# Tuning a nanobody against an EthD domain-containing protein

Target, an EthD domain-containing protein from an unclassified Microbacterium: MAEQKRRGLLHVQMDIAPEHEDELNTWYWQEHLPERLAVPGFLSGRRFEIVDGGPPKYLAIYDLEDVSVLDSPEYQRLINPPDPRTKEIGRMLNTNIRRVYVEIPRLEA

Starting binder, a 118-residue nanobody: QVQLVESGGGLVQAGGSLRLSCAASRSDPNVRINGWYRQAPGKQRELVADIKILGRLEYADSVKGRFTIARDNAKNTAYLQMNSLKPEDTAVYYCNALYQIGDAWRLWGQGTQVTVSS

Structure prediction before any mutation:
Amino acid sequence: MAEQKRRGLLHVQMDIAPEHEDELNTWYWQEHLPERLAVPGFLSGRRFEIVDGGPPKYLAIYDLEDVSVLDSPEYQRLINPPDPRTKEIGRMLNTNIRRVYVEIPRLEA
Amino acid sequence: QVQLVESGGGLVQAGGSLRLSCAASRSDPNVRINGWYRQAPGKQRELVADIKILGRLEYADSVKGRFTIARDNAKNTAYLQMNSLKPEDTAVYYCNALYQIGDAWRLWGQGTQVTVSS
Repeated sequence: MAEQKRRGLLHVQMDIAPEHEDELNTWYWQEHLPERLAVPGFLSGRRFEIVDGGPPKYLAIYDLEDVSVLDSPEYQRLINPPDPRTKEIGRMLNTNIRRVYVEIPRLEA
Repeated sequence: QVQLVESGGGLVQAGGSLRLSCAASRSDPNVRINGWYRQAPGKQRELVADIKILGRLEYADSVKGRFTIARDNAKNTAYLQMNSLKPEDTAVYYCNALYQIGDAWRLWGQGTQVTVSS
């Protein structure tokens, strides 16, 4: 009996005071994103800034092989505990919205 | 600084029951309490019960059928119902949460002692 795998999505929105934006962006590109992409099942990661619709200003989207990647030992090691820099950045955030989704399968012809 | 607070531990006779509770020290929508671990003297911390990302409950083999994890989302509180306790269940029990700041990280409670006597 085959079970269809569904792609997962990790959606993270962040906002931070303007004086800390350079630190957030530097940390994200140099440390945070590479660290996440090294986890098996993190297929891609992209960052965006808002142009319309209001805060939060920053969005990160990660494509996941499936959402159970977030239960994996590799992912859990990164968050238990996170390094001190990640904790420091987290304390500076004004807004943090984290959502996990499963893809709705496309209908076949 | 958010902290997890466990309660409900204590001394109980073998065959008895205890119900552990875990709550955040202050209301915080970024704290999602997911699981219980335990550590006996001289041993490593081990999983007891966990609620996985898709809601599946996972239990250590040694507690299946005797322990039940539950979460009350309205109170942001997790519970561990422990029935048919055995002396080998003696340990410090820790709750664990996902703290959803930045991408996320794990928070641990200070622990509550459970002692099961013969």

The target site is largely helical. It combines hydrophobic residues such as Trp27, Val67 and Ile79 with charged ones such as Arg36 and Asp71, while a strand contributes Asn96 and Arg98. The nanobody engages it mainly through two loops, CDR2 and CDR3. Numbering is sequential along each chain and follows no antibody scheme.

All structures and binding outcomes here are computed, and none has been measured. Each round mutates the incumbent, the best design so far.

## Round 1

Problem: Binder Asp103, in CDR3, forms salt bridges with target Arg36 and Arg98, hydrogen-bonds to Tyr75 and Arg98, and touches His32. What does Asp103 to Arg do?

Solution: Predicted affinity decreases sharply, and the starting design stays. No reliable binding geometry emerges, probably because a positive charge now faces the two arginines that the aspartate paired with.

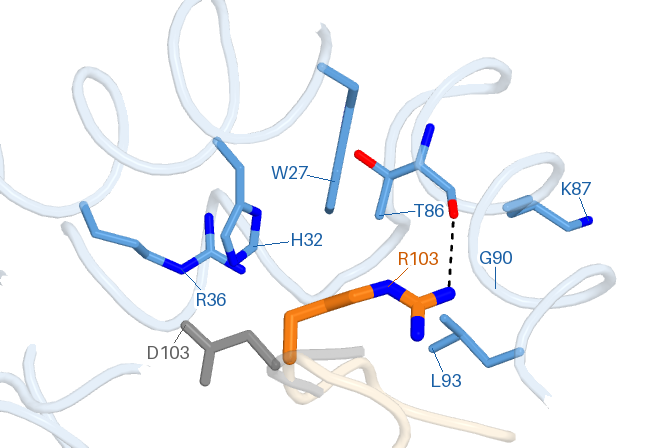
Binder Asp103 to Arg, with the old side chain gray, the new one orange and target residues, including His32 and Arg36, blue. These views use one predicted model apiece and draw its polar contacts as dashes; the text follows the consensus of the predictions, so the two can differ.

## Round 2

Problem: Binder Gln100, in CDR3, lies against target Arg98 and makes a backbone hydrogen bond to Asn96. How does Gln100 to Met fare?

Solution: The predicted effect is positive, and Met100 is carried forward. Both contacts persist, while binder Ile101 gains contact with target Asn96 and binder Asp103 loses touch with target His32. Flexible, nonpolar methionine may suit the hydrocarbon stretch of Arg98, though the contacts do not settle the cause.

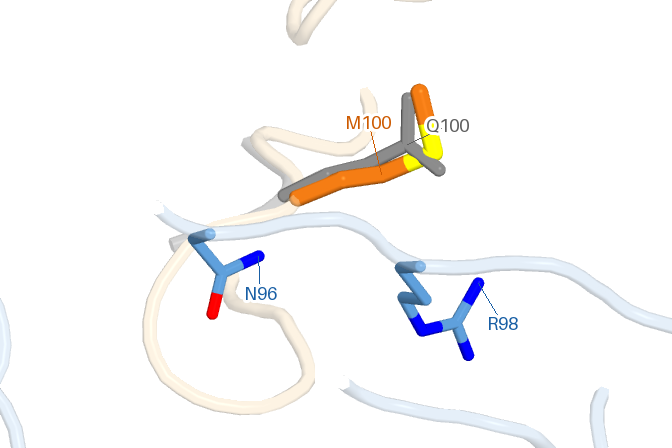
Binder Gln100 to Met, beside target Asn96 and Arg98.

## Round 3

Problem: Binder Arg106, in CDR3, hydrogen-bonds to target Gln76, rests against Ile79 and Asn80, and bonds backbone to backbone with Ile79. What follows from Arg106 to Gly?

Solution: Predicted affinity decreases, so Arg106 remains. Glycine keeps only the backbone bond, and binder Met100 loses its contacts with target Asn96 and Arg98. The arginine side chain may both grip the target and steady the loop.

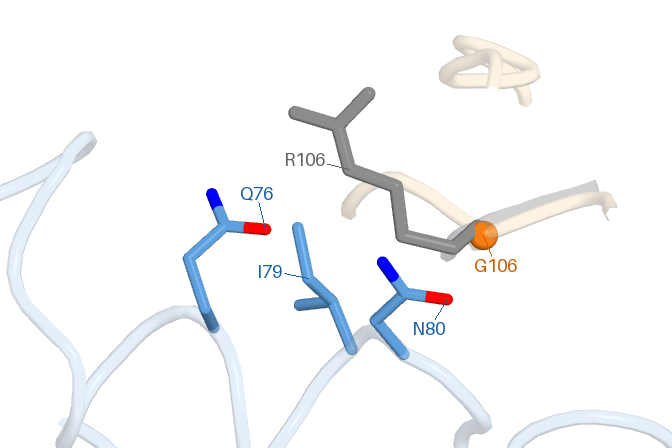
Binder Arg106 to Gly, with target Gln76, Ile79 and Asn80.

## Round 4

Problem: Binder Ile53, in CDR2, sits among target Val67, Leu70, Asp71 and Val100, with a backbone hydrogen bond to Asp71. What is the effect of Ile53 to Phe?

Solution: The predicted effect is strongly negative, and the incumbent stands. The nanobody can no longer be placed with confidence. Phenylalanine is also hydrophobic, but its rigid ring is probably too large for this space.

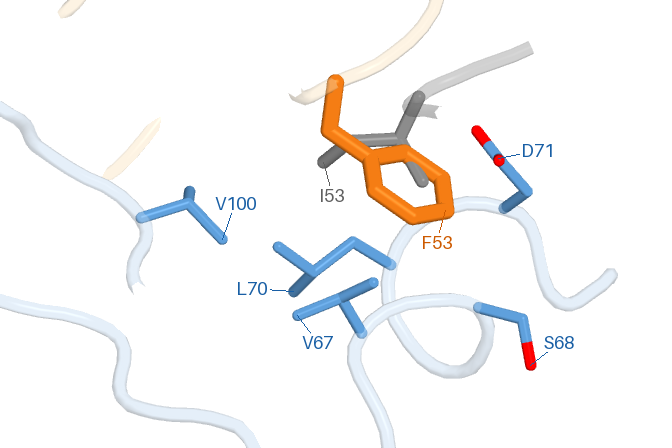
Binder Ile53 to Phe, among target Val67, Leu70, Asp71 and Val100.

## Round 5

Problem: Binder Ala104, in CDR3, touches target Arg98. What happens with Ala104 to Pro?

Solution: There is a large decrease in predicted affinity, so alanine stays. No dependable model of the complex results. Proline restricts the backbone and removes its amide hydrogen, which may distort the loop beside binder Asp103.

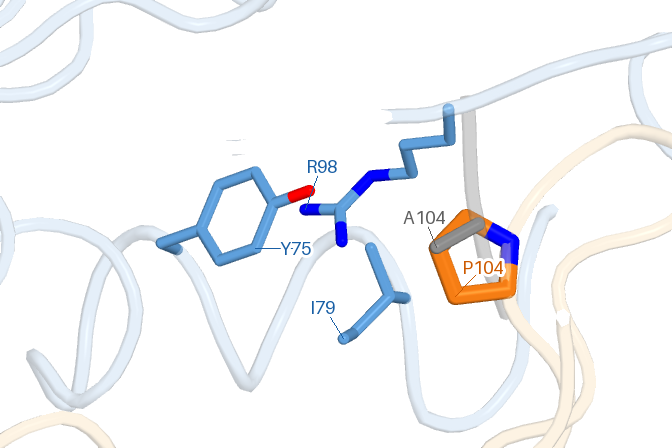
Binder Ala104 to Pro, near target Tyr75, Ile79 and Arg98.

## Round 6

Problem: Binder Asp103 still pairs with target Arg36 and Arg98 and hydrogen-bonds to Tyr75. How does Asp103 to Tyr compare?

Solution: Predicted affinity decreases steeply, and the mutation is dropped. The bound arrangement becomes uncertain. A neutral ring cannot replace the salt bridges, and its bulk may add to the cost.

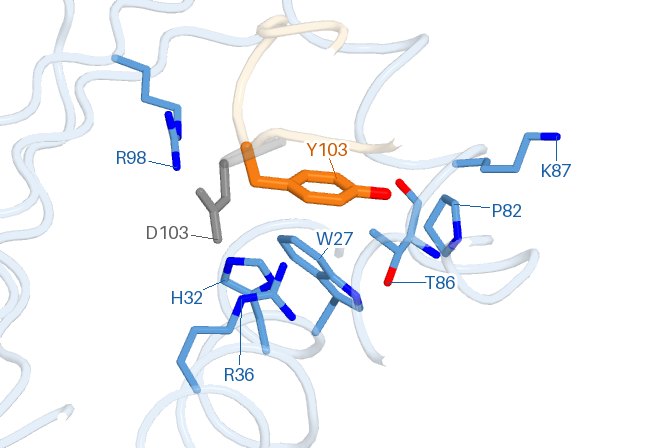
Binder Asp103 to Tyr, with target residues including Trp27, His32, Arg36 and Arg98.

## Round 7

Problem: Binder Ile53 contacts target Val67, Leu70, Asp71 and Val100. What does Ile53 to Val, one carbon smaller, do?

Solution: Predicted affinity is essentially unchanged, and the incumbent keeps isoleucine. Valine holds target Val67 and Asp71, backbone bond included, but gives up Leu70 and Val100, suggesting that those two contribute little. Elsewhere, a backbone hydrogen bond appears between binder Gly102 and target His32, and one disappears between binder Asp103 and target Arg98.

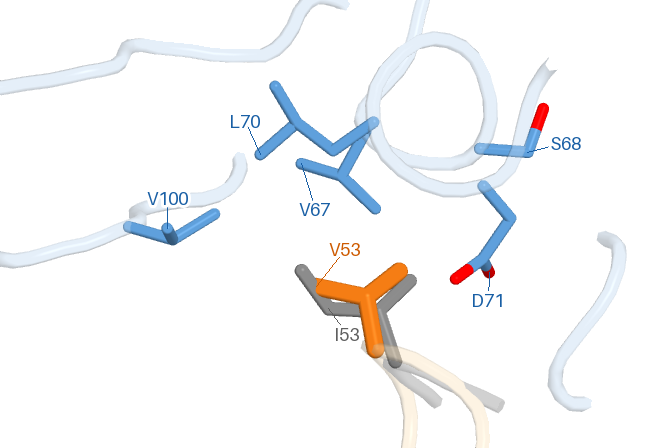
Binder Ile53 to Val, among target Val67, Leu70, Asp71 and Val100.

## Round 8

Problem: Binder Leu54, in CDR2, leans on target Val67. How does the isomer swap Leu54 to Ile turn out?

Solution: Its predicted effect is strongly negative, so leucine is retained. No convincing placement is found. Branching next to the backbone may disturb the loop or its fit, but the contact with Val67 hardly explains so large a loss.

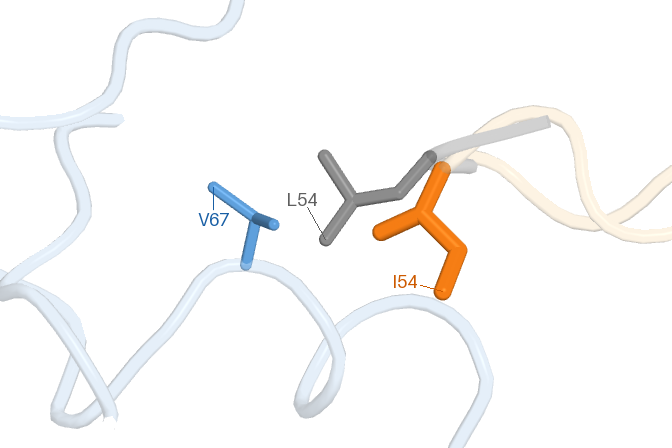
Binder Leu54 to Ile, beside target Val67.

## Round 9

Problem: Binder Met100 lies along target Arg98, with its backbone bonded to Asn96. What comes of Met100 to Trp?

Solution: Predicted affinity decreases, and methionine stays. Tryptophan preserves both contacts, but binder Ile101 leaves target Asn96 and binder Asp103 loses its backbone bond to target Arg98. The large ring seems to shift the loop, and new contacts with target His32 and Ile79 apparently fail to compensate.

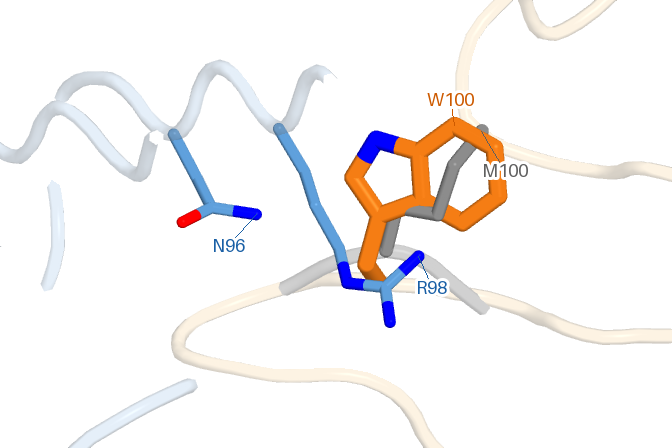
Binder Met100 to Trp, beside target Asn96 and Arg98.

## Round 10

Problem: Binder Leu54 has target Val67 as its partner. What does Leu54 to Val bring?

Solution: The result is a large decrease in predicted affinity, leaving the incumbent in place. The complex is too uncertain to read contacts from. Valine and isoleucine both branch at the first side-chain carbon, so leucine's shape may matter beyond its hydrophobicity.

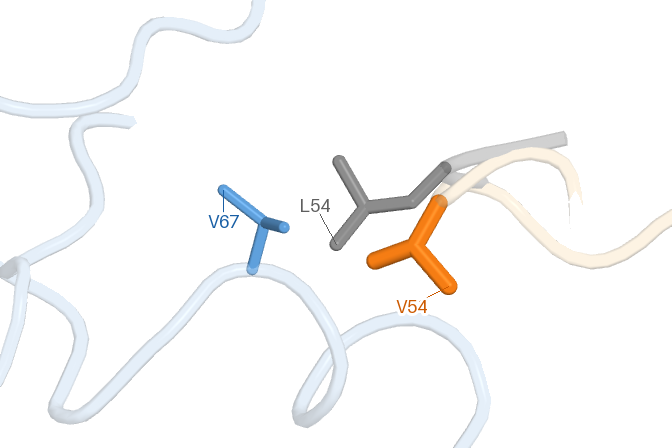
Binder Leu54 to Val, beside target Val67.

## Round 11

Problem: Binder Asp103 bridges target Arg36 and Arg98 and bonds to Tyr75. What is the effect of Asp103 to Asn, its neutral amide counterpart?

Solution: The predicted effect is strongly negative, and aspartate remains. No trustworthy binding geometry is obtained. Because asparagine is nearly the same size and can still form hydrogen bonds, this is the clearest sign that the negative charge itself matters.

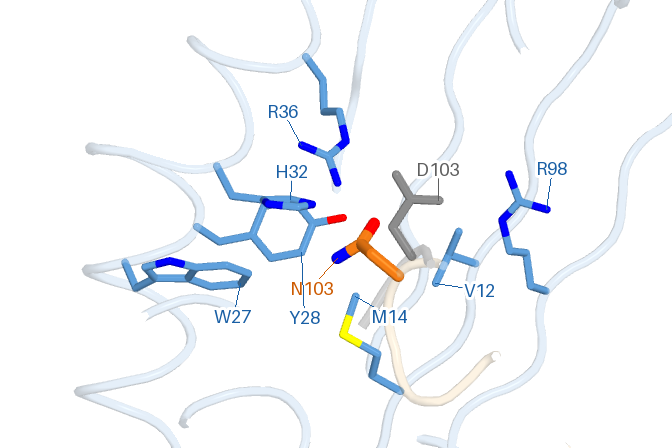
Binder Asp103 to Asn, with target residues including Tyr28, His32, Arg36 and Arg98.

## Round 12

Problem: Binder Ala104 rests against target Arg98. How does Ala104 to Trp fare?

Solution: Predicted affinity decreases greatly, so the mutation is discarded. The nanobody's position is left in doubt. There is probably too little room between loop and target for an indole ring.

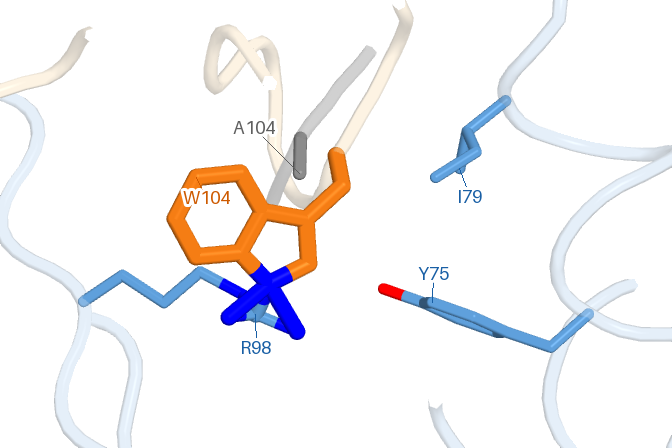
Binder Ala104 to Trp, near target Tyr75, Ile79 and Arg98.

## Round 13

Problem: Binder Trp105, in CDR3, spreads over target Ile79, Pro82, Thr86, Lys87 and Gly90. What happens with Trp105 to Tyr?

Solution: Predicted affinity increases, and Tyr105 joins Met100 in the incumbent. Tyrosine keeps target Ile79, Pro82 and Lys87 but no longer reaches Thr86 or Gly90. A smaller, more polar ring may sit more comfortably here, although the contacts alone do not explain the gain.

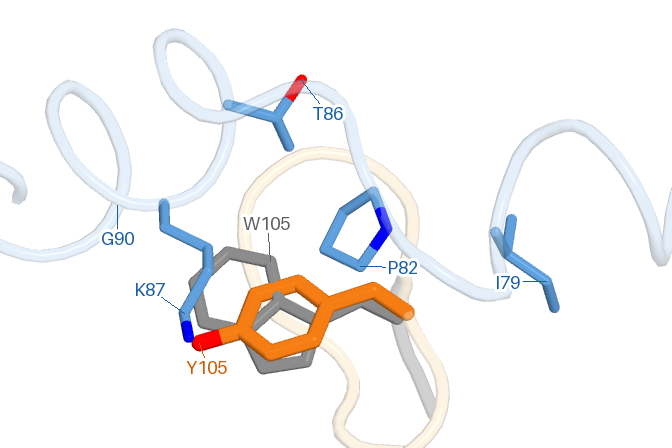
Binder Trp105 to Tyr, with target Ile79, Pro82, Thr86, Lys87 and Gly90.

## Round 14

Problem: Binder Ile53 meets target Val67, Leu70, Asp71 and Val100, and its backbone bonds to Asp71. What follows from Ile53 to Ala?

Solution: The predicted effect is negative, so isoleucine stays. Alanine only grazes target Asp71. With valine tolerated and phenylalanine strongly disfavored, this position appears to need a medium-sized hydrophobic side chain.

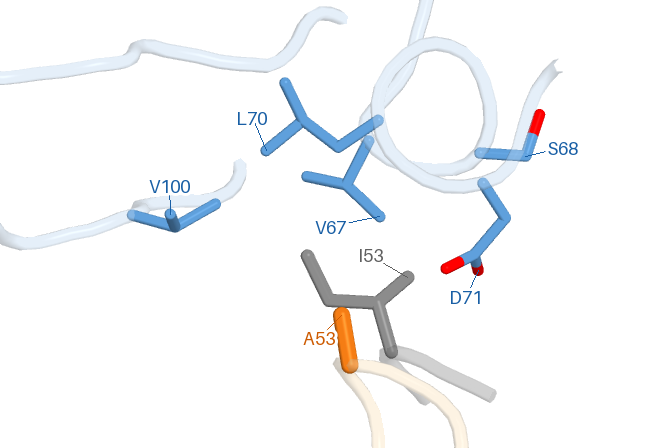
Binder Ile53 to Ala, among target Val67, Leu70, Asp71 and Val100.

## Round 15

Problem: Binder Ala104, whose side chain is a methyl group, contacts target Arg98. What does Ala104 to Gly do?

Solution: Predicted affinity decreases sharply, and alanine is kept. Glycine merely brushes target Arg36, Tyr75, Ile79 and Arg98. Binder Asp103 rearranges its hydrogen bonds, gaining one to target His32, and binder Ile53 loses target Leu70 and Val100. Alanine may offer packing and backbone stability that glycine lacks, without tryptophan's bulk or proline's constraint.

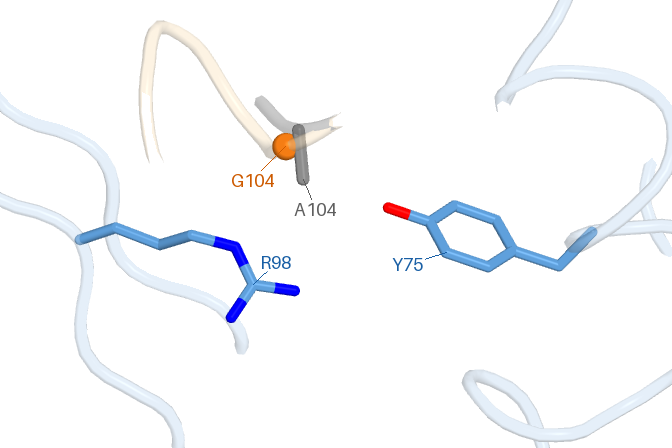
Binder Ala104 to Gly, near target Tyr75 and Arg98.

## Round 16

Problem: Binder Gly102, in CDR3, makes a backbone hydrogen bond to target Asn96. How does Gly102 to Val turn out?

Solution: The predicted effect is positive, and Val102 enters the incumbent. The backbone bond survives, and the new side chain settles against target Trp27, His32 and Thr86. It probably fills a partly aromatic hollow that glycine leaves empty.

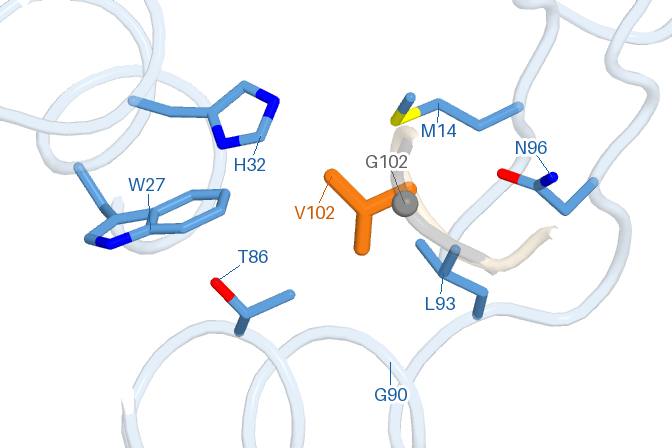
Binder Gly102 to Val, with target residues including Trp27, His32, Thr86 and Asn96.

## The resulting design

The best design combines Gln100 to Met, Gly102 to Val and Trp105 to Tyr, all in CDR3. Its predicted affinity is far higher than that of the starting nanobody, and its interface is modelled with confidence.

Final sequence: QVQLVESGGGLVQAGGSLRLSCAASRSDPNVRINGWYRQAPGKQRELVADIKILGRLEYADSVKGRFTIARDNAKNTAYLQMNSLKPEDTAVYYCNALYMIVDAYRLWGQGTQVTVSS

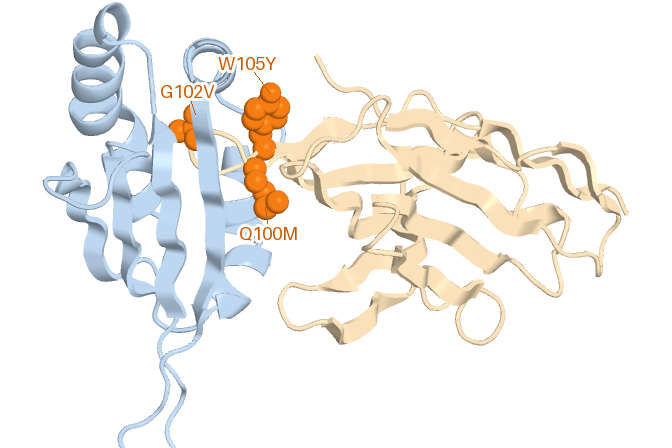
The whole final complex, with the target pale blue, the binder pale orange and binder Met100, Val102 and Tyr105 as orange spheres.

## What this target wants from a binder

The predictions favor a CDR3 anchored by binder Asp103, whose negative charge pairs with target Arg36 and Arg98, and by backbone hydrogen bonds to target Asn96 and Ile79. Around that anchor they favor a flexible methionine at binder position 100, a compact valine at 102, alanine at 104 and tyrosine over tryptophan at 105. Binder Arg106 supplies a long polar side chain that reaches target Gln76.

In CDR2, the predictions favor isoleucine or valine at binder position 53 and leucine at 54, both against target Val67. Binder Lys52, Ile101 and Trp108 also contact the target, but their preferences are untested.

The changes to avoid, as modelled, are removing or reversing the charge at binder position 103, placing large rings at 53, 100 or 104, and introducing proline at 104. Trimming 53 to alanine, or 104 or 106 to glycine, is also disfavored, as is branching next to the backbone at 54. Added volume is predicted to help at 102, where the target appears to have room beside Trp27 and His32.